Interviewer: The target is a phage tail assembly protein from Burkholderiaceae, possibly a single domain: MKNKFVTYGDGYADVTLSRPLDVNGAKLSTIRLREPTVRDQLAASKVSSDDAEQEIALAANLSDIAPDDIKGLTSRDYTRVRQALLGFLD

The starting antibody Fv is: VH: QVQLVQSGAEVKKPGSSVKVSCKASGYAFIFFYTNWVRQAPGQGLEWMGRINLLLDKIDYNGKFKGRVTITADKSTSTAYMELSSLRSEDTAVYYCARQFGVFTGLDYWGQGTLVTVSS VL: DIVMTQTPLSLPVTPGEPASISCRSSKSLVNSVGFTDLYWYLQKPGQSPQLLIYQVSNRFSGVPDRFSGSGSGTDFTLKISRVEAEDVGVYYCAQGLQFPYTFGGGTKVEIK

Predicted starting complex, target first:
Amino acid sequence: MKNKFVTYGDGYADVTLSRPLDVNGAKLSTIRLREPTVRDQLAASKVSSDDAEQEIALAANLSDIAPDDIKGLTSRDYTRVRQALLGFLD
Amino acid sequence: QVQLVQSGAEVKKPGSSVKVSCKASGYAFIFFYTNWVRQAPGQGLEWMGRINLLLDKIDYNGKFKGRVTITADKSTSTAYMELSSLRSEDTAVYYCARQFGVFTGLDYWGQGTLVTVSS
Amino acid sequence: DIVMTQTPLSLPVTPGEPASISCRSSKSLVNSVGFTDLYWYLQKPGQSPQLLIYQVSNRFSGVPDRFSGSGSGTDFTLKISRVEAEDVGVYYCAQGLQFPYTFGGGTKVEIK
Repeated sequence: MKNKFVTYGDGYADVTLSRPLDVNGAKLSTIRLREPTVRDQLAASKVSSDDAEQEIALAANLSDIAPDDIKGLTSRDYTRVRQALLGFLD
Repeated sequence: QVQLVQSGAEVKKPGSSVKVSCKASGYAFIFFYTNWVRQAPGQGLEWMGRINLLLDKIDYNGKFKGRVTITADKSTSTAYMELSSLRSEDTAVYYCARQFGVFTGLDYWGQGTLVTVSS
Repeated sequence: DIVMTQTPLSLPVTPGEPASISCRSSKSLVNSVGFTDLYWYLQKPGQSPQLLIYQVSNRFSGVPDRFSGSGSGTDFTLKISRVEAEDVGVYYCAQGLQFPYTFGGGTKVEIK
């Protein structure tokens, strides 16, 4: 698992975006994801019966960015977020 | 390293049951879905079901519902698939496969378990 | 069930030449959040399937860049820019949009 756009720190991952994400007027070029806990995963799983919505909810919770704003990520940038999450679990 | 190691080949008579195991290592087992897929000799791939270990939620292919039981032992990181009322057409290689969420597909597969059903 | 149709069924190739495999789904594979749940797997002779491409065009870890995926909605293509001997096997497309997950019938790539 190598992703040059993901940098790990103590209990978090910073994801470099290819296109800035607009969050409440601020343009973010980096998203910080905290390391997920079992509680985080369970909470996200209860949001919807739709697996895709569950994954958006998890990313939203870990980044403190609203789910609708997370849906503003390009497919390329969301793939970077997914790779960051996988790196906590492998 | 990520590994899924399955139980050995089995020869079964029609009407009996088989239970295949899939031992996971090298990753945080409960955070991944485990899928079961089979392949009859010379044929393509057929999805049988998936277990979500966090929710203990199991989804089955309706073709097999009633004959397939998927379980797991979280303490040993082992998934199981049991197929009952075996028929000759159930002769196949049975695979377990890991899935991280809905976006990555089935990224790592077990080595496969041949189940032969013959009288 | 979503039907996945692959063409061709058999694809003999000369090493060093390109190869192209088509996959069509019976309905759109775009999911509720706008991504497309189309995957490609390779099963080399005597081996388990291995993931090549996820979400239409993303190469899985360790997959050479001669493999590329494209398409949208219901029509998808896997391309190998220069086929190597190690690329022989059966290629499967698959959908992950809804249960049951379903696979295409496979395309056997072999050296002629």

How does it sit?

Designer: Every structure and binding effect here is a computational prediction, not a measurement. Numbering is sequential along each chain; HC and LC mark the antibody's heavy and light chains, and unmarked residues are the target's.

The Fv lies across a mostly helical surface. HC F31, F32 and F100 gather around L89, while HC F103 and LC V33 meet A52, and LC F35 rests against Y78. HC R50 forms a salt bridge with D51. This is our first template, the running best that each new design builds on and is compared with.

Interviewer: What's the likely effect of HC L55K?

Designer: Likely no real change in binding. The leucine leans against S45, whereas lysine makes a salt bridge with D51 and a hydrogen bond to Q54. Those bonds may only repay the cost of taking a charge out of water. The template stays.

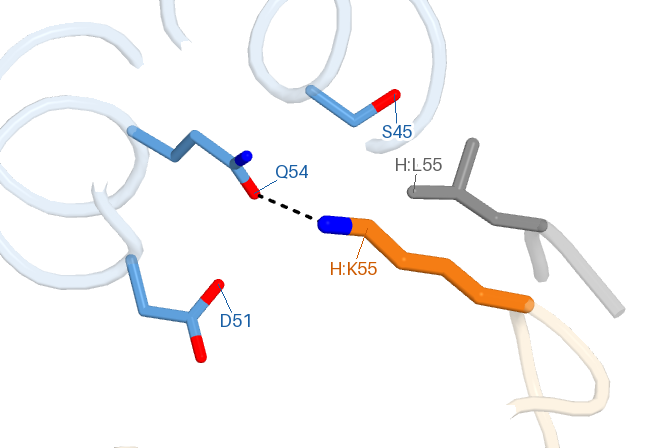
HC L55K near S45, D51 and Q54, with the old side chain gray, the new one orange and target residues blue. Only one of the repeated predictions is pictured each time, with dashes for its possible hydrogen bonds; the text counts only contacts that most of the models share.

Interviewer: What does HC R50Y with LC F35R do to affinity?

Designer: It lowers predicted affinity sharply, leaving no reliable pose. Tyrosine cannot supply arginine's salt bridge to D51, and a charge replaces the ring lying against S75 and Y78. Either swap could be responsible.

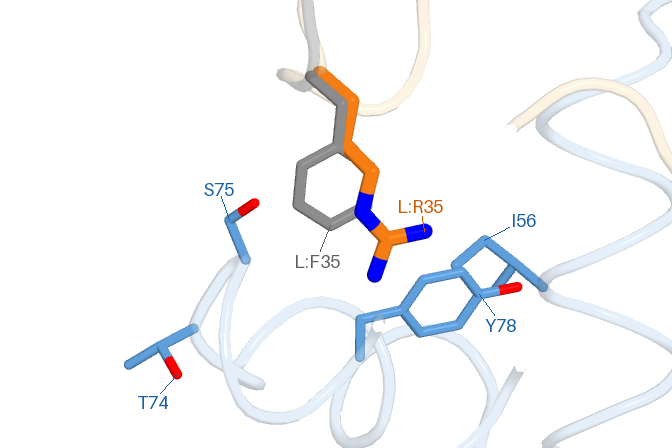
LC F35R laid onto the template's pose, with I56, T74, S75 and Y78.

Interviewer: Is HC F103M with LC G96Q a weaker or stronger partner?

Designer: Apparently neither, in the model. Methionine keeps the ring's contacts with A52, E55 and Y78 but loses R82, suggesting that a flexible hydrophobic chain can serve here. LC position 96 has no lasting target contact either way. Neither swap is kept.

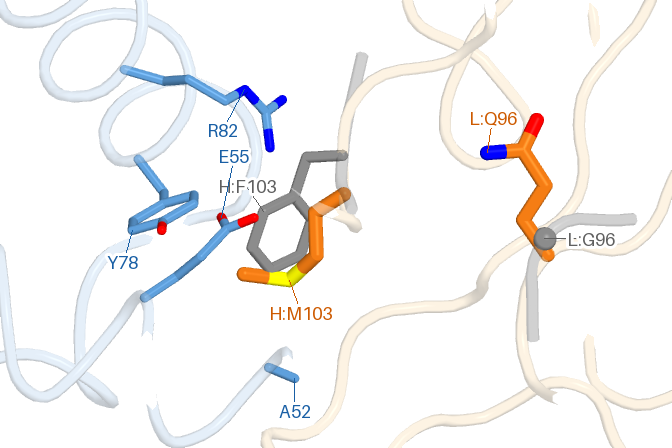
HC F103M and LC G96Q, with A52, E55, Y78 and R82.

Interviewer: In what direction, if any, would HC F32Y/F100V move binding?

Designer: Steeply downward, by prediction, and the pose becomes uncertain. In the template both rings touch L86 and L89. An added hydroxyl may suit those leucines poorly, or valine may be too short to cover them.

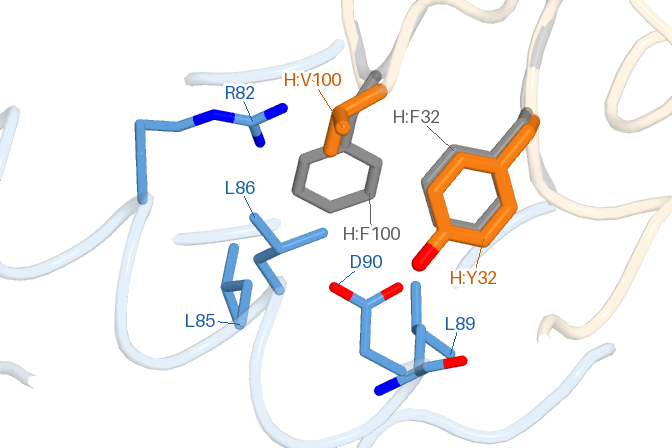
HC F32Y/F100V laid onto the template's pose, with R82, L85, L86 and L89.

Interviewer: Is binding lower or higher after HC F103W with LC N58D?

Designer: Lower, the model says. Tryptophan keeps A52 and Y78 but trades E55 and R82 for I56. The LC asparagine only grazes T79, while aspartate bonds to S75 and pairs with R76. However, the Fv shifts, HC A28 and F32 lose L89, and HC D59 approaches the like-charged D51. The bulkier ring may force that movement, though it isn't tested alone.

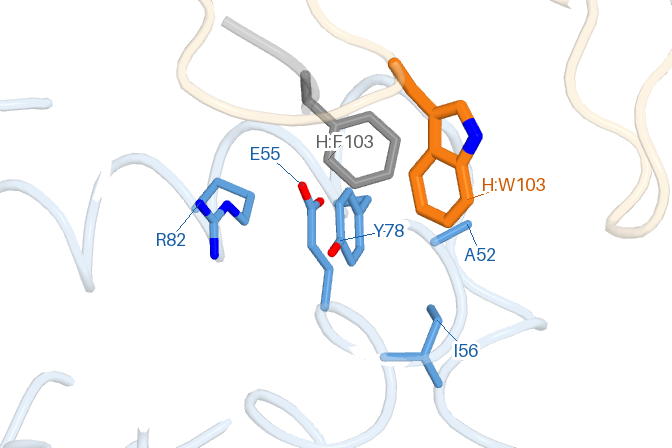
HC F103W with A52, E55, I56, Y78 and R82.

Interviewer: What's the likely effect of LC V33H?

Designer: Likely a large loss in binding, with no trustworthy pose. Valine nestles among A52, E53 and I56, a spot probably too tight for a larger, more polar ring.

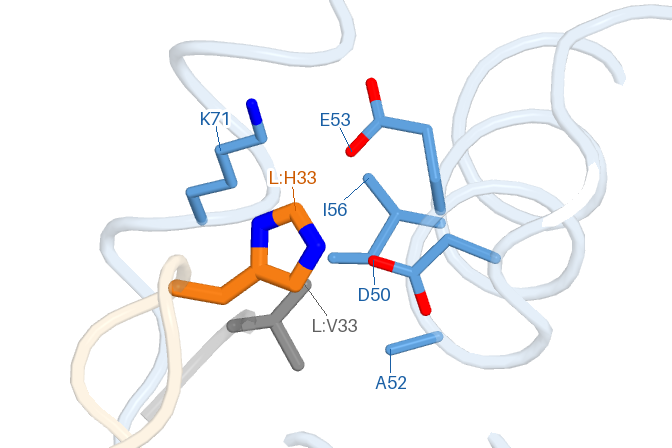
LC V33H with D50, A52, E53, I56 and K71.

Interviewer: What does HC F29Y do to affinity?

Designer: It raises predicted affinity. Phenylalanine has no steady hold on the target, but tyrosine lies against Q41 and L89, perhaps because a ring with a polar tip suits this mixed surface. The pose adjusts: HC I30 gains a backbone hydrogen bond to Q41, HC F31 leaves V38 and Q41 for E55, and HC A28 loses its bond to L89. This becomes the template.

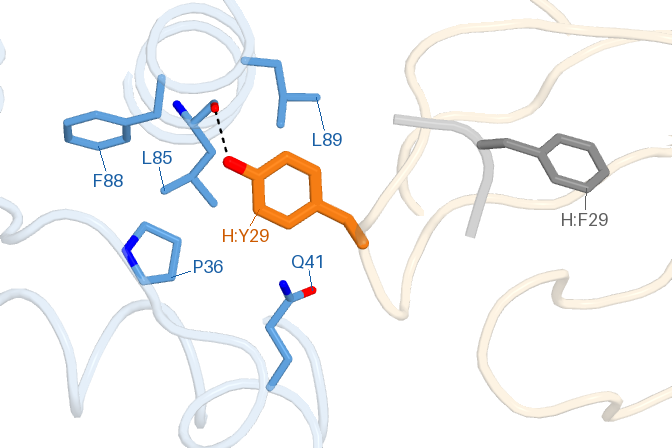
HC F29Y near Q41, L85 and L89, with the old binder laid onto the new pose.

Interviewer: Is HC Y29R with LC F35L a weaker or stronger partner?

Designer: Much weaker, it appears, as no dependable pose is predicted. The design removes both the ring against Q41 and L89 and the one against T74, S75 and Y78. Both replacements of LC F35 accompany steep losses, hinting that its flat face matters, but neither comes alone.

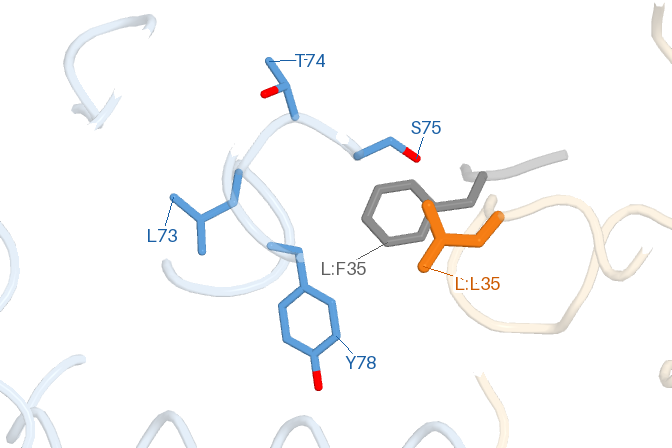
LC F35L with L73, T74, S75 and Y78.

Interviewer: In what direction would HC F100M with LC N58D move binding?

Designer: Upward, as modelled, and both swaps enter the template. Methionine preserves the backbone bond to R82 and the contact with L86, while its side chain trades R82 for Q83. The LC aspartate keeps asparagine's hydrogen bond to S75 and adds a salt bridge with R76. That charge pairing is a plausible help, but the credit can't be divided.

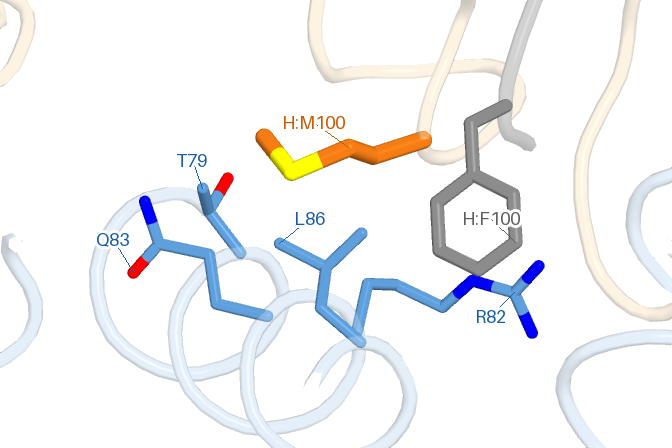
HC F100M with T79, R82, Q83 and L86.

Interviewer: Is binding lower or higher after HC F31G/L54S?

Designer: Lower, in the prediction. The phenylalanine now touches P36, Q41 and L58, and the leucine touches Q41. Glycine merely brushes the target, serine loses contact, and the pose moves. Lost nonpolar surface is the probable cost.

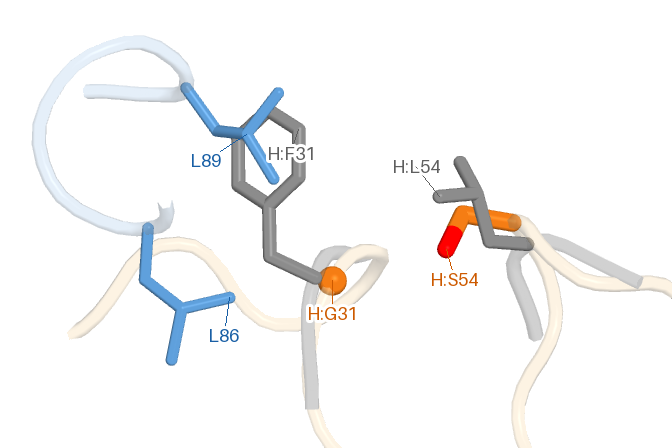
HC F31G/L54S with L86 and L89, the old binder laid onto the new pose.

Interviewer: What's the likely effect of HC N52S/T104S?

Designer: Likely a loss in binding. Asparagine skims D51 and Q54, threonine rests on T79, and neither smaller serine keeps a steady contact. Even light contacts may count.

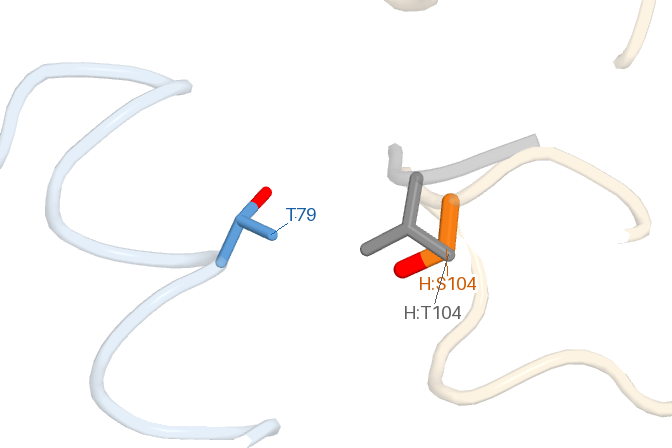
HC T104S beside T79.

Interviewer: What does HC Y27A with LC S61N do to affinity?

Designer: It raises modelled affinity, making this the template. Tyrosine's contact with L86 and serine's with K2 both disappear, which hardly explains a gain. The reason may lie around D51, which gains a hydrogen bond from HC Y33 and escapes the repulsion of HC D59, though it loses a salt bridge with HC K57.

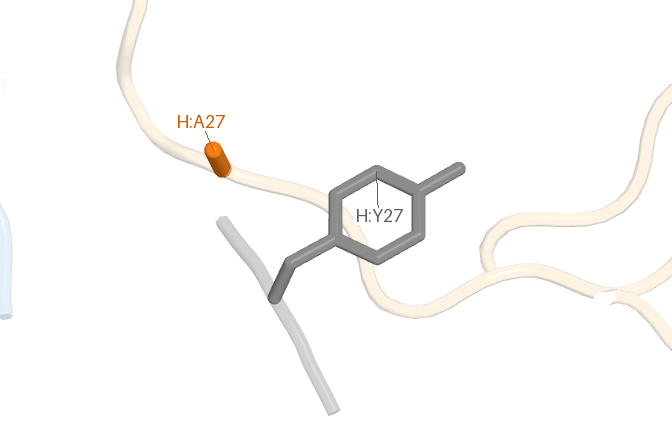
HC Y27A, the old binder laid onto the new pose, with no target residue close enough to draw.

Interviewer: Is HC A28I/G101R a weaker or stronger partner?

Designer: Far weaker, the prediction suggests. Alanine's backbone bond to Q41 is gone with isoleucine, and arginine, like glycine, hardly reaches E55 or R82. HC Y29 also loses its hydrogen bond to E55 and its contact with L85. The added bulk may disturb the loops.

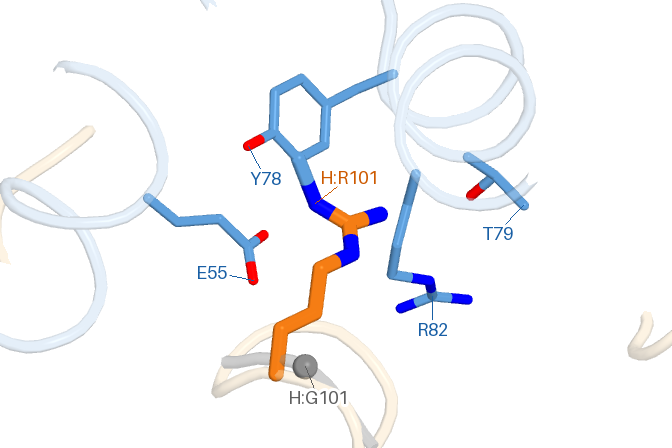
HC G101R with E55, Y78, T79 and R82.

Interviewer: In what direction would HC L55N move binding?

Designer: Downward, by prediction. Leucine now only brushes S45, and asparagine just skims S45, S48 and Q54. The pose shifts, separating HC A28 from Q41 and HC Y29 from E55 and L85. Unlike lysine earlier, this polar residue gains no firm bond, which may be the difference.

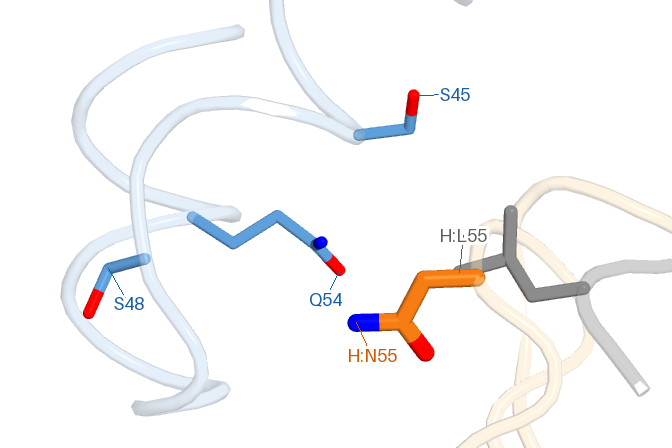
HC L55N with S45, S48 and Q54.

Interviewer: Is binding lower or higher after HC R50D?

Designer: Predicted to be far lower, without a credible pose. The swap removes the salt bridge and would set a negative charge facing D51. Together with the earlier tyrosine design, it suggests this position needs its positive charge.

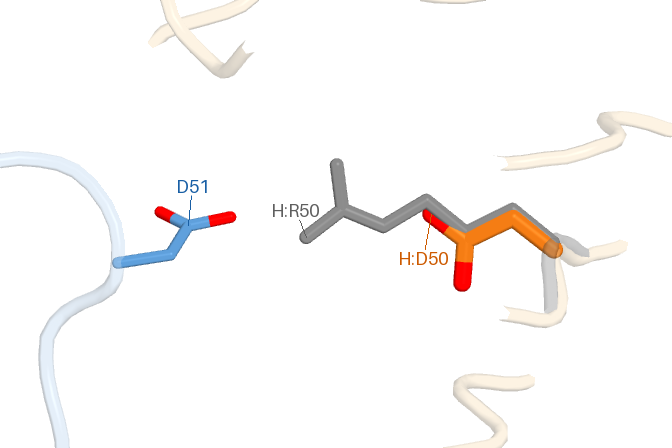
HC R50D laid onto the template's pose, with D51.

Interviewer: Which design comes out best?

Designer: The one with HC Y27A/F29Y/F100M and LC N58D/S61N. It has a confidently modelled interface and is predicted to bind far better than the start: VH: QVQLVQSGAEVKKPGSSVKVSCKASGAAYIFFYTNWVRQAPGQGLEWMGRINLLLDKIDYNGKFKGRVTITADKSTSTAYMELSSLRSEDTAVYYCARQMGVFTGLDYWGQGTLVTVSS VL: DIVMTQTPLSLPVTPGEPASISCRSSKSLVNSVGFTDLYWYLQKPGQSPQLLIYQVSDRFNGVPDRFSGSGSGTDFTLKISRVEAEDVGVYYCAQGLQFPYTFGGGTKVEIK

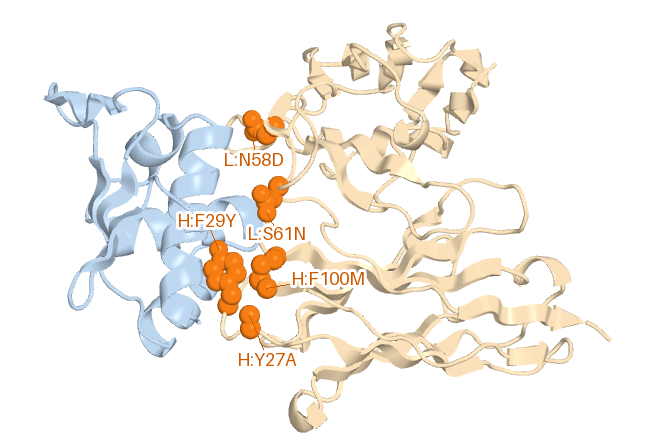
The final complex, target pale blue and binder pale orange, with side chains that differ from the start as orange spheres.

Interviewer: What does this target want from a binder?

Designer: The predictions favor arginine at HC 50 against D51, compact valine at LC 33 against A52 and I56, and tyrosine at HC 29, bonding to E55 while covering L85, L86 and L89. Those preferences each have support from a single swap.

Paired swaps suggest, less firmly, keeping rings at HC 31 near L58 and LC 35 near Y78, and long hydrophobic side chains, phenylalanine or methionine, at HC 100 by L86 and HC 103 by A52 and Y78. Aspartate suits LC 58 beside S75, although its salt bridge with R76 doesn't persist in the final model.

The predictions argue against negative charge facing D51, extra bulk at LC 33 or at HC 28 and 101 together, and trimming side chains that cover the Q41 region or T79.